Client: The target is a DUF35 domain-containing protein from Bacillaceae.

Target sequence: MSEETTLEELLPVITDFNKHYYDSLEKGELVAKKCNDCDHSFLPAAKYCPNCLSENVDWKVLSGEGTVYSWVEYHRPYHEAFKDKVPYVVAIVELKEGPRLISNIIDYDLNTLKVGTQVEAVFTKGFSNFPMVNFREK

Starting minibinder: SRREEAREQLLEALESANDPSVRKLLREIVNIYFPDDPELRKAKPKKGSKDKAPELLFIIKYLLQ

The predicted pose of the binder on its target:
């Protein structure tokens, strides 16, 4: 990928596999796949449970609660449109139900933000009004 | 695909980042999104490279959402 990526190129491509995830974000709900055979919850969505390889998986609404697994803060914007949105935190959040995902931490205090900090989902709109989930300190 | 584009950015970040906290984050992204990718698992910083991970993580986050 070139270094000059437009924001439109960063928008998700909606597919049969990810449509429900984004529809749920629009409604203020965070969802993950859950295996009916072994009870494993996972993201990103897949046809087969990564724990037992079962195809018997369904979407389930999650609590939106989690903890910071790892994080870094950056002060340099990637794109001119984000020039005034620095600093920002990129994090892996481990959800209460088990899945981990990449996201941003917002409304954080660097004196308290650490691995294990409890966070909750905040449902927002990103570029071009696309539905997103970020996390804030509880 | 967004996934393949994210893979390319992730490899570049892994080949340029030396900060242990950044590397931990990058390795977790590999574990979550590309668990069966040996090239990503083996990637190490190239000597003398400038750390590009901050900018690339911004892109990677959007591409993998």
């Amino acid at each position: 990928m070139s270094e000059e990526t437009t924001l439109e190129e960063l928008l998700p491509v909606i597919t049969d596999f990810n449509k429900h995830y984004y529809d749920s974000l629009e409604k203020g709900e965070l969802v993950a796949k859950k295996c009916n055979d072994c009870d494993h919850s996972f993201l990103p969505a897949a046809k087969y449970c990564p724990n037992c390889l079962s195809e018997n998986v369904d979407w389930k609404v999650l609590s939106g609660e989690g903890t910071v697994y790892s994080w870094v803060e950056y002060h340099r914007p990637y794109h001119e449109a984000f020039k005034d949105k620095v600093p920002y935190v990129v994090a892996i959040v481990e959800l209460k139900e088990g899945p981990r995902l990449i996201s941003n931490i917002i409304d954080y205090d660097l004196n308290t933000l650490k691995v294990g900090t409890q966070v909750e989902a905040v449902f927002t709109k990103g570029f071009s009004n696309f539905p997103m989930v970020n996390f804030r300190e509880k | 695909s967004r996934r393949e584009e994210a893979r390319e950015q992730l490899l570049e970040a892994l080949e340029s980042a030396n900060d242990p906290s950044v590397r931990k984050l990058l390795r977790e992204i590999v574990n979550i999104y590309f668990p069966d990718d040996p090239e990503l698992r083996k990637a190490k910083p190239k000597k003398g490279s400038k750390d590009k991970a901050p900018e690339l993580l911004f892109i990677i986050k959007y591409l993998l959402q």

Consultant: All structures and binding outcomes here are computed predictions, not measurements.

Client: Round 1 makes Y33E and L63M in the binder. Y33, in helix 2, touches target P44 and I102 and hydrogen-bonds to the I102 backbone. L63, in helix 4, grazes target E9 and L10. What happens?

Consultant: The pair ranks lower than the start. M63 meets target L10, but E33 only brushes P44. Losing the aromatic contacts may be the cost, though neither edit is isolated.

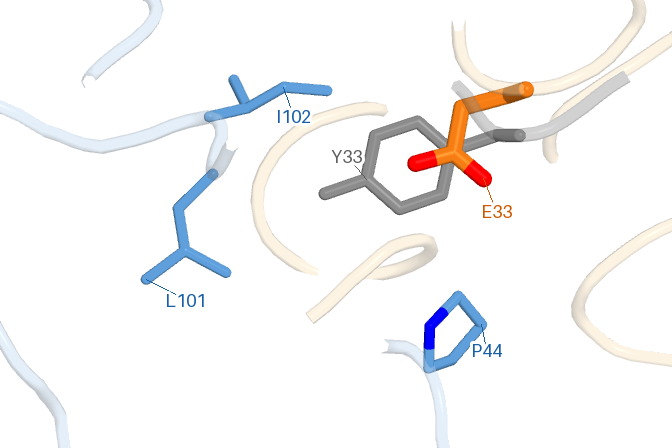
Y33E near target P44 and I102, with the old side chain gray, the new one orange and target residues blue. Each close-up shows one of several predicted models, with close polar atoms joined by dashes; the text follows the consensus of the predictions, so the two can differ.

Client: Round 2 is L25R. In helix 2, L25 lies against target strand residues S70, V72, V90, A91 and I92.

Consultant: Computed binding goes down sharply. The model finds no reliable placement, probably because this largely nonpolar patch cannot accommodate a charge.

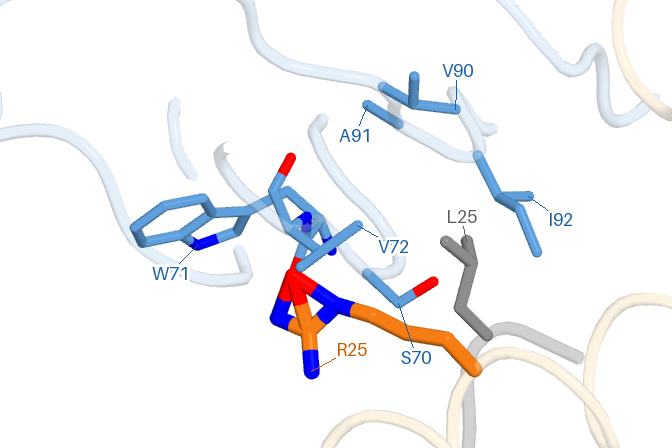
L25R beside target V72, V90 and I92.

Client: Round 3 tries R2L in helix 1. R2 touches target E9 and V13 and hydrogen-bonds to the E9 and L11 backbones.

Consultant: It scores far below the start, with no convincing complex. Leucine's side chain cannot donate those hydrogen bonds, which may explain the drop.

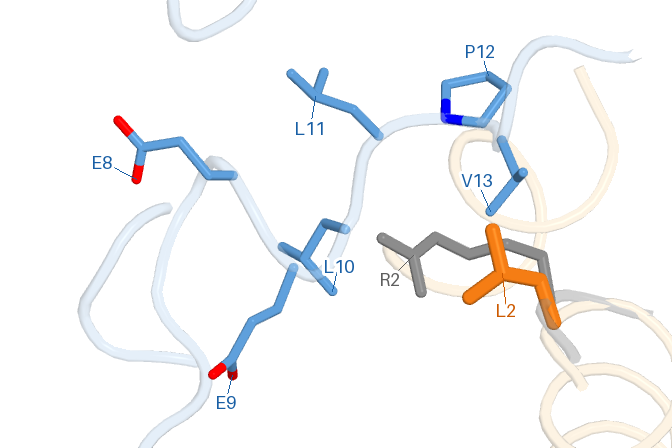
R2L near target E9, L11 and V13.

Client: Round 4 replaces that same arginine through R2W and adds A53M in helix 4, where A53 grazes target Y74.

Consultant: Together they are predicted to be harmful. W2 keeps only target V13, while M53 still just skims Y74. Again I suspect the missing arginine hydrogen bonds.

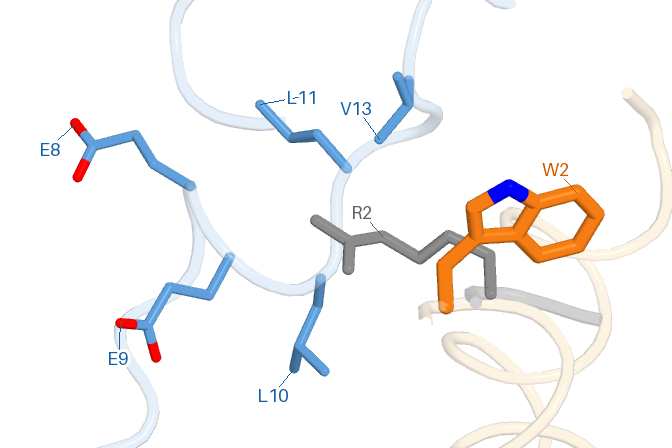
R2W near target E9, L11 and V13.

Client: What about I32K with F58Y in round 5? I32, in helix 2, touches target I92 and R100; F58, in helix 4, meets target Y78, F82 and Y88.

Consultant: This design is far less likely to bind, by the model. No dependable structure emerges, so contacts cannot divide the blame.

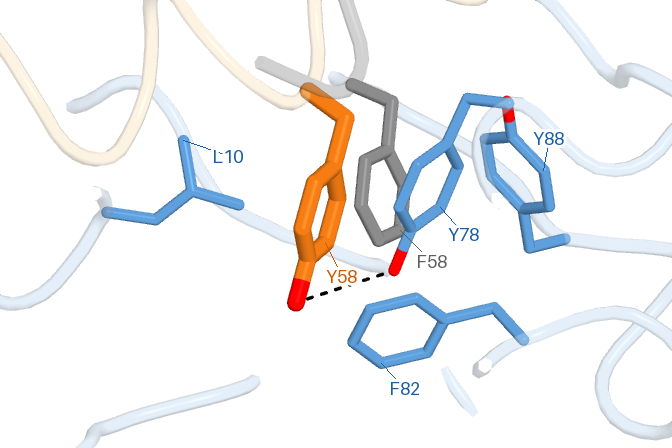
F58Y among target Y78, F82 and Y88.

Client: Round 6 combines L25F, on the nonpolar strand patch, with E55Y in helix 4. E55 forms a salt bridge with target R76 and touches Y78.

Consultant: It scores far above the start and becomes the current lead. F25 keeps leucine's contacts and adds target W71, while Y55 turns to target T5 and L10. The ring plausibly fills the patch better, but this round cannot separate the edits.

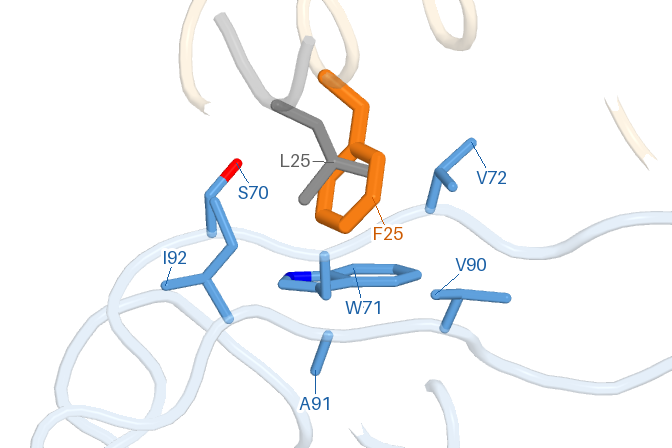
L25F against target W71, V72, V90 and I92.

Client: Round 7 changes both again, with F25V on the strand patch and Y55I where tyrosine meets target T5 and L10.

Consultant: It ranks far lower than the current lead. The binder shifts, V25 loses target V72, V90 and A91, and I55 touches target Y78. Valine may be too short for the patch.

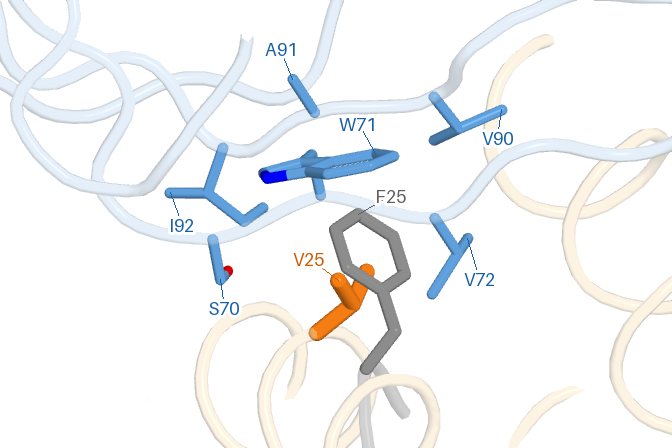
F25V with target S70, W71, V72 and I92.

Client: Round 8 makes F25L alone, returning leucine to that patch while keeping Y55.

Consultant: Computed binding goes down steeply. L25 misses target W71 and A91. This isolates phenylalanine's value, which likely comes from its broader packing surface.

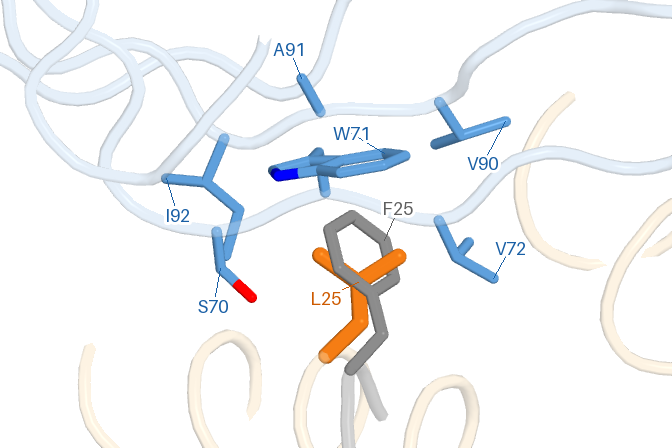
F25L beside target W71, V90 and A91.

Client: Round 9 brings P54I and K61Q to helix 4. P54 rests on target Y74 and Y78; K61 touches target I102 and hydrogen-bonds to N104.

Consultant: The combination is predicted to be very harmful. I54 retains both tyrosines, and Q61 keeps the hydrogen bond while trading target I102 for V90. Those modest changes do not explain so large a loss.

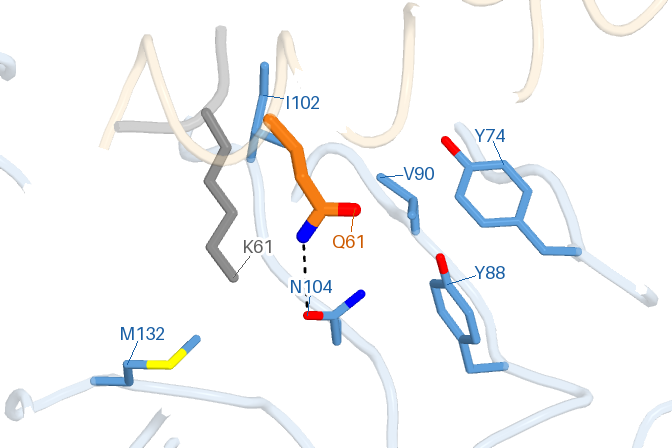
K61Q near target V90, I102 and N104.

Client: Round 10 pairs I32V with Q65H. I32 now touches target Y69, I92 and R100. Q65, at the binder's tail, meets target Y21 and hydrogen-bonds to Y22.

Consultant: It scores below the current lead. V32 no longer reaches target I92. H65 adds target L101 and I102, exchanging the Y22 bond for one to the I102 backbone. Either loss could matter.

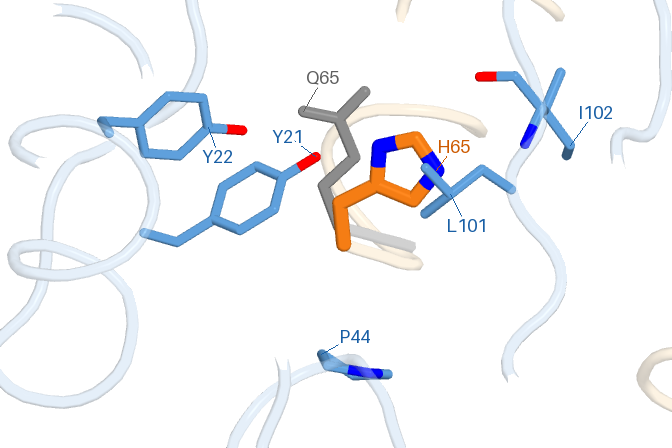
Q65H among target Y21, Y22, L101 and I102.

Client: How about V22F and P54F in round 11? V22, in helix 2, touches target Y74, and P54 contacts target Y74 and Y78.

Consultant: They rank much lower. F22 moves to target V72, F54 keeps both tyrosines, and binder F58 loses target Y78. The extra bulk may disturb neighboring packing.

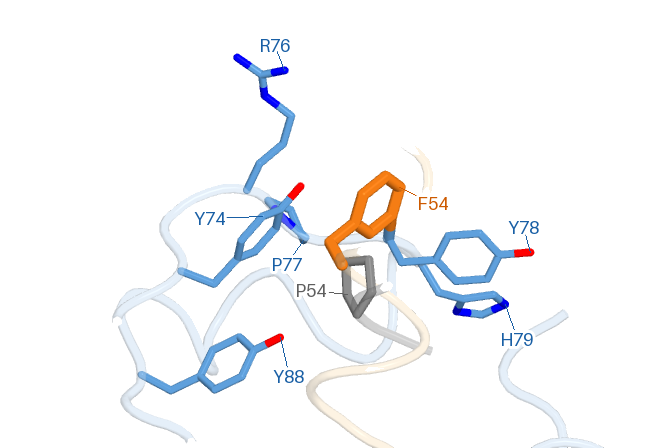
P54F beside target Y74 and Y78.

Client: Round 12 takes I32K by itself, where isoleucine meets target Y69, I92 and R100.

Consultant: By the model, it is much less likely to bind, and no trustworthy arrangement appears. A positive charge probably sits poorly between nonpolar I92 and positive R100. This edit could account for round 5 alone.

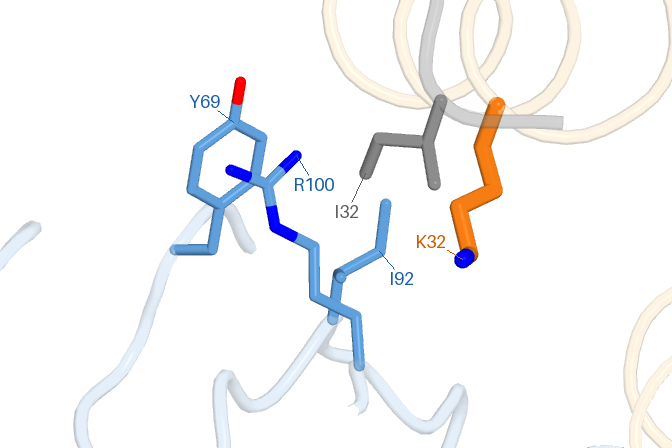
I32K near target Y69, I92 and R100.

Client: Round 13 is F25V alone, replacing the ring that spans target S70, W71, V72, V90, A91 and I92.

Consultant: It scores far below the current lead. The binder moves, and V25 retains only target S70, W71 and I92. Even with binder Y55 present, valine seems to underfill the patch.

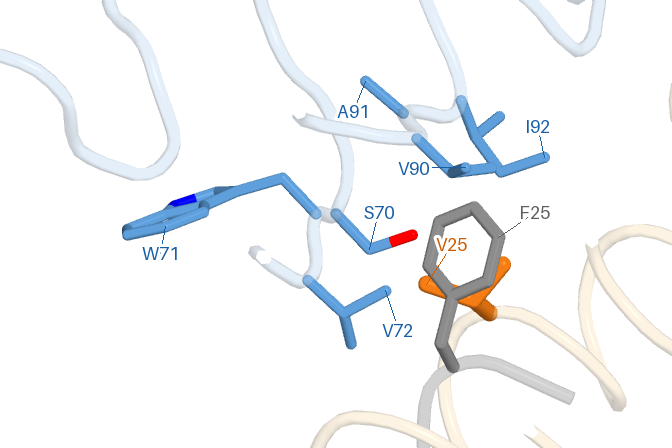
F25V against target S70, W71, V90 and I92.

Client: Round 14 has A53F and K61R. A53 skims target Y74, while K61 contacts target I102 and hydrogen-bonds to N104.

Consultant: Computed binding goes down. Yet F53 engages target V72 and Y74, and R61 keeps lysine's partners while adding target S103 and hydrogen bonds to N134 and the V133 backbone. The richer contacts leave the decline unexplained.

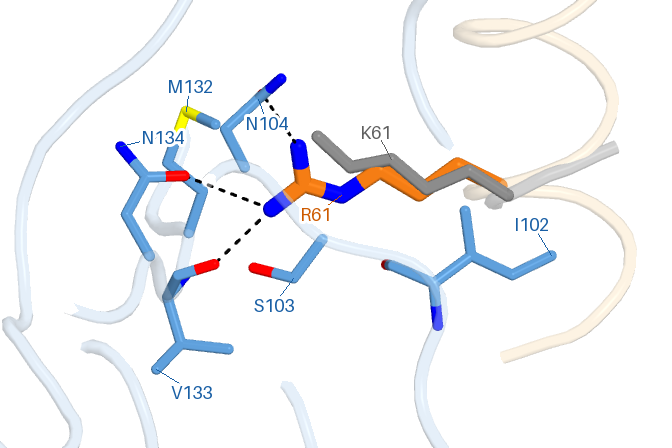
K61R near target N104, V133 and N134.

Client: Round 15 tries F58H. F58 now lies against target L10 and Y78.

Consultant: The edit is predicted to be helpful and joins the current lead. H58 keeps both contacts and hydrogen-bonds to target Y78 and the L10 backbone. A ring with polar atoms appears to suit this spot, since it can both pack and bond.

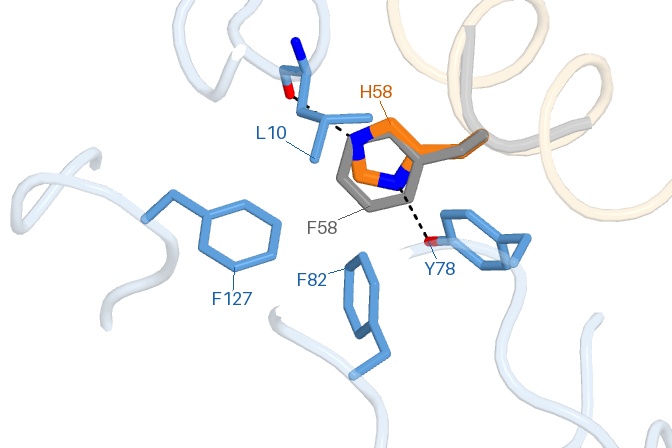
F58H with target L10 and Y78.

Client: Round 16 is Q65W. Q65 touches target Y21 and L101 and hydrogen-bonds to Y22.

Consultant: It ranks far lower. W65 spreads onto target L43, P44 and R100, and its backbone bonds to N18, but the Y22 bond disappears, as does binder H58's bond to target Y78. Added surface may not repay those polar losses.

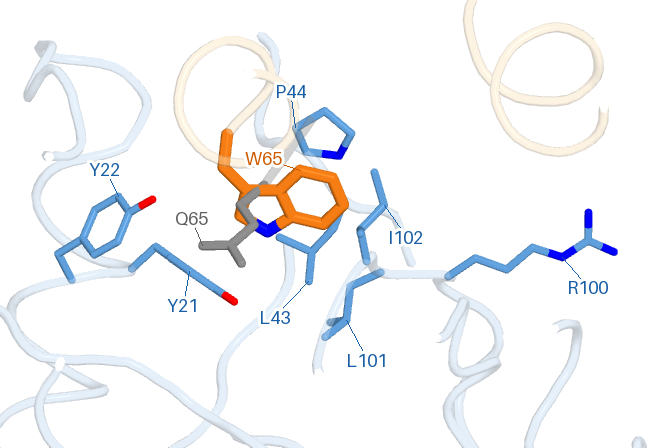
Q65W among target Y21, Y22, L43 and P44.

Client: And L64E in round 17? In helix 4, L64 makes only glancing contact with target L43, P44 and I102.

Consultant: Computed binding goes down greatly. The binder repositions, with E64 against target V13. Charge beside that nonpolar surface is probably costly, however light leucine's contact looks.

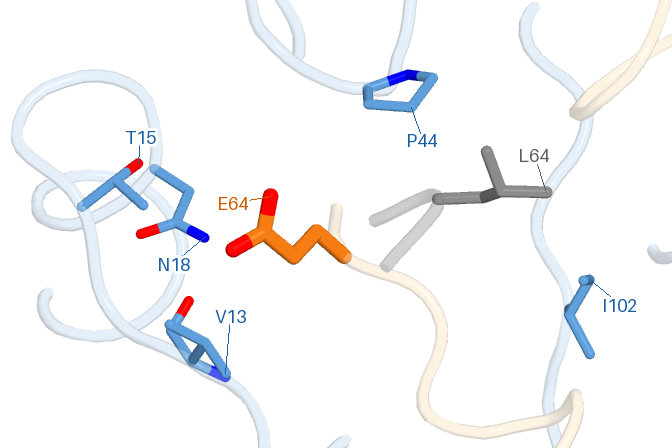
L64E near target V13, P44 and I102.

Client: Round 18 makes E28D and Y33F in helix 2. E28 touches target S70; Y33 touches target I102 and now hydrogen-bonds to the R100 backbone.

Consultant: The pair ranks higher and becomes the current lead. D28 adds a hydrogen bond to target S70, while F33 gives up its bond and lies against target R100 and I102. The shorter acid may fit serine better and the tyrosine hydroxyl seems dispensable, but neither edit earns separate credit.

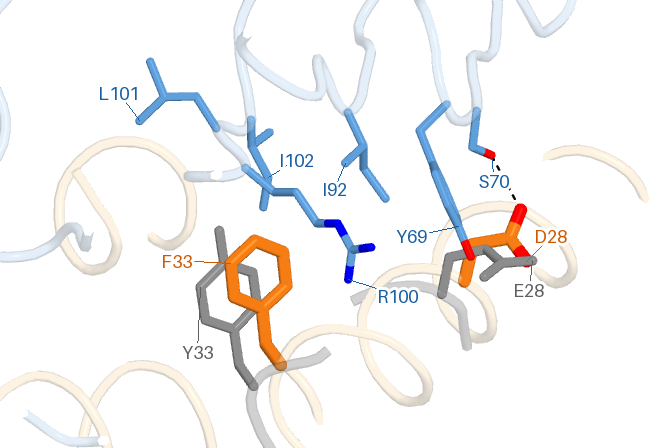
Y33F and E28D near target S70, R100 and I102.

Client: Round 19 puts F25V into this design, where F25 still covers the same strand patch.

Consultant: It is predicted to be strongly harmful. V25 reaches only target W71 and V72, again suggesting too little side chain for the surface.

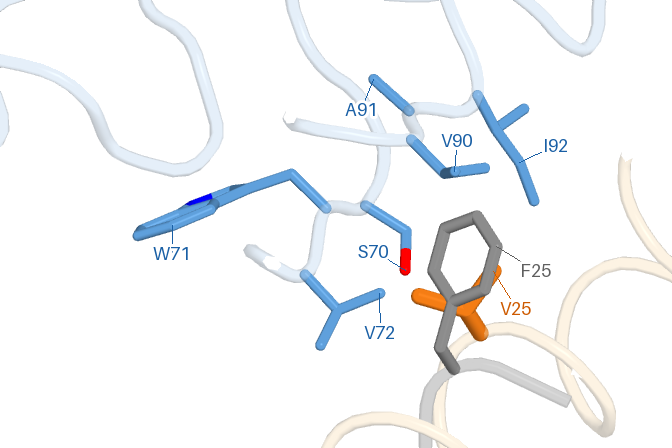
F25V beside target W71, V72, V90 and I92.

Client: Which design is best overall?

Consultant: The round 18 design, carrying L25F, E28D, Y33F, E55Y and F58H. It scores far above the start, and its interface is confidently predicted.

Final sequence: SRREEAREQLLEALESANDPSVRKFLRDIVNIFFPDDPELRKAKPKKGSKDKAPYLLHIIKYLLQ

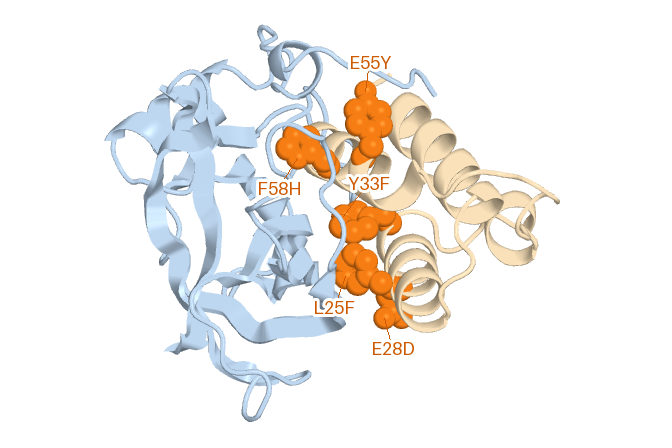
The final complex, with the target pale blue, the binder pale orange and side chains that differ from the start as orange spheres.

Client: So what does this target want from a binder?

Consultant: The predictions favor a nonpolar face on helix 2 against the target's strands. F25 has the clearest support, with leucine, valine and arginine all poorer choices. Beside it, I29, I32 and F33 cover target I92, R100 and I102, while D28 offers target S70 a short polar partner.

On helix 4, they favor a hydrogen-bonding ring, H58, between target L10 and Y78. Binder P54 and L57 rest on target Y74, K61 bonds to target N104, and the tail's Q65 bonds to target Y21 and Y22. Y55 covers target T5 and L10, though its own contribution is never isolated. R2 seems worth keeping, judging from the starting design, although it is not among the final contacts.

The predictions argue against positive charge at binder positions 25 and 32, an acid at 64 and tryptophan at 65. Larger side chains at 22 and 54, or at 53 and 61, also rank lower as pairs, so extra bulk or extra contacts alone do not promise better computed binding.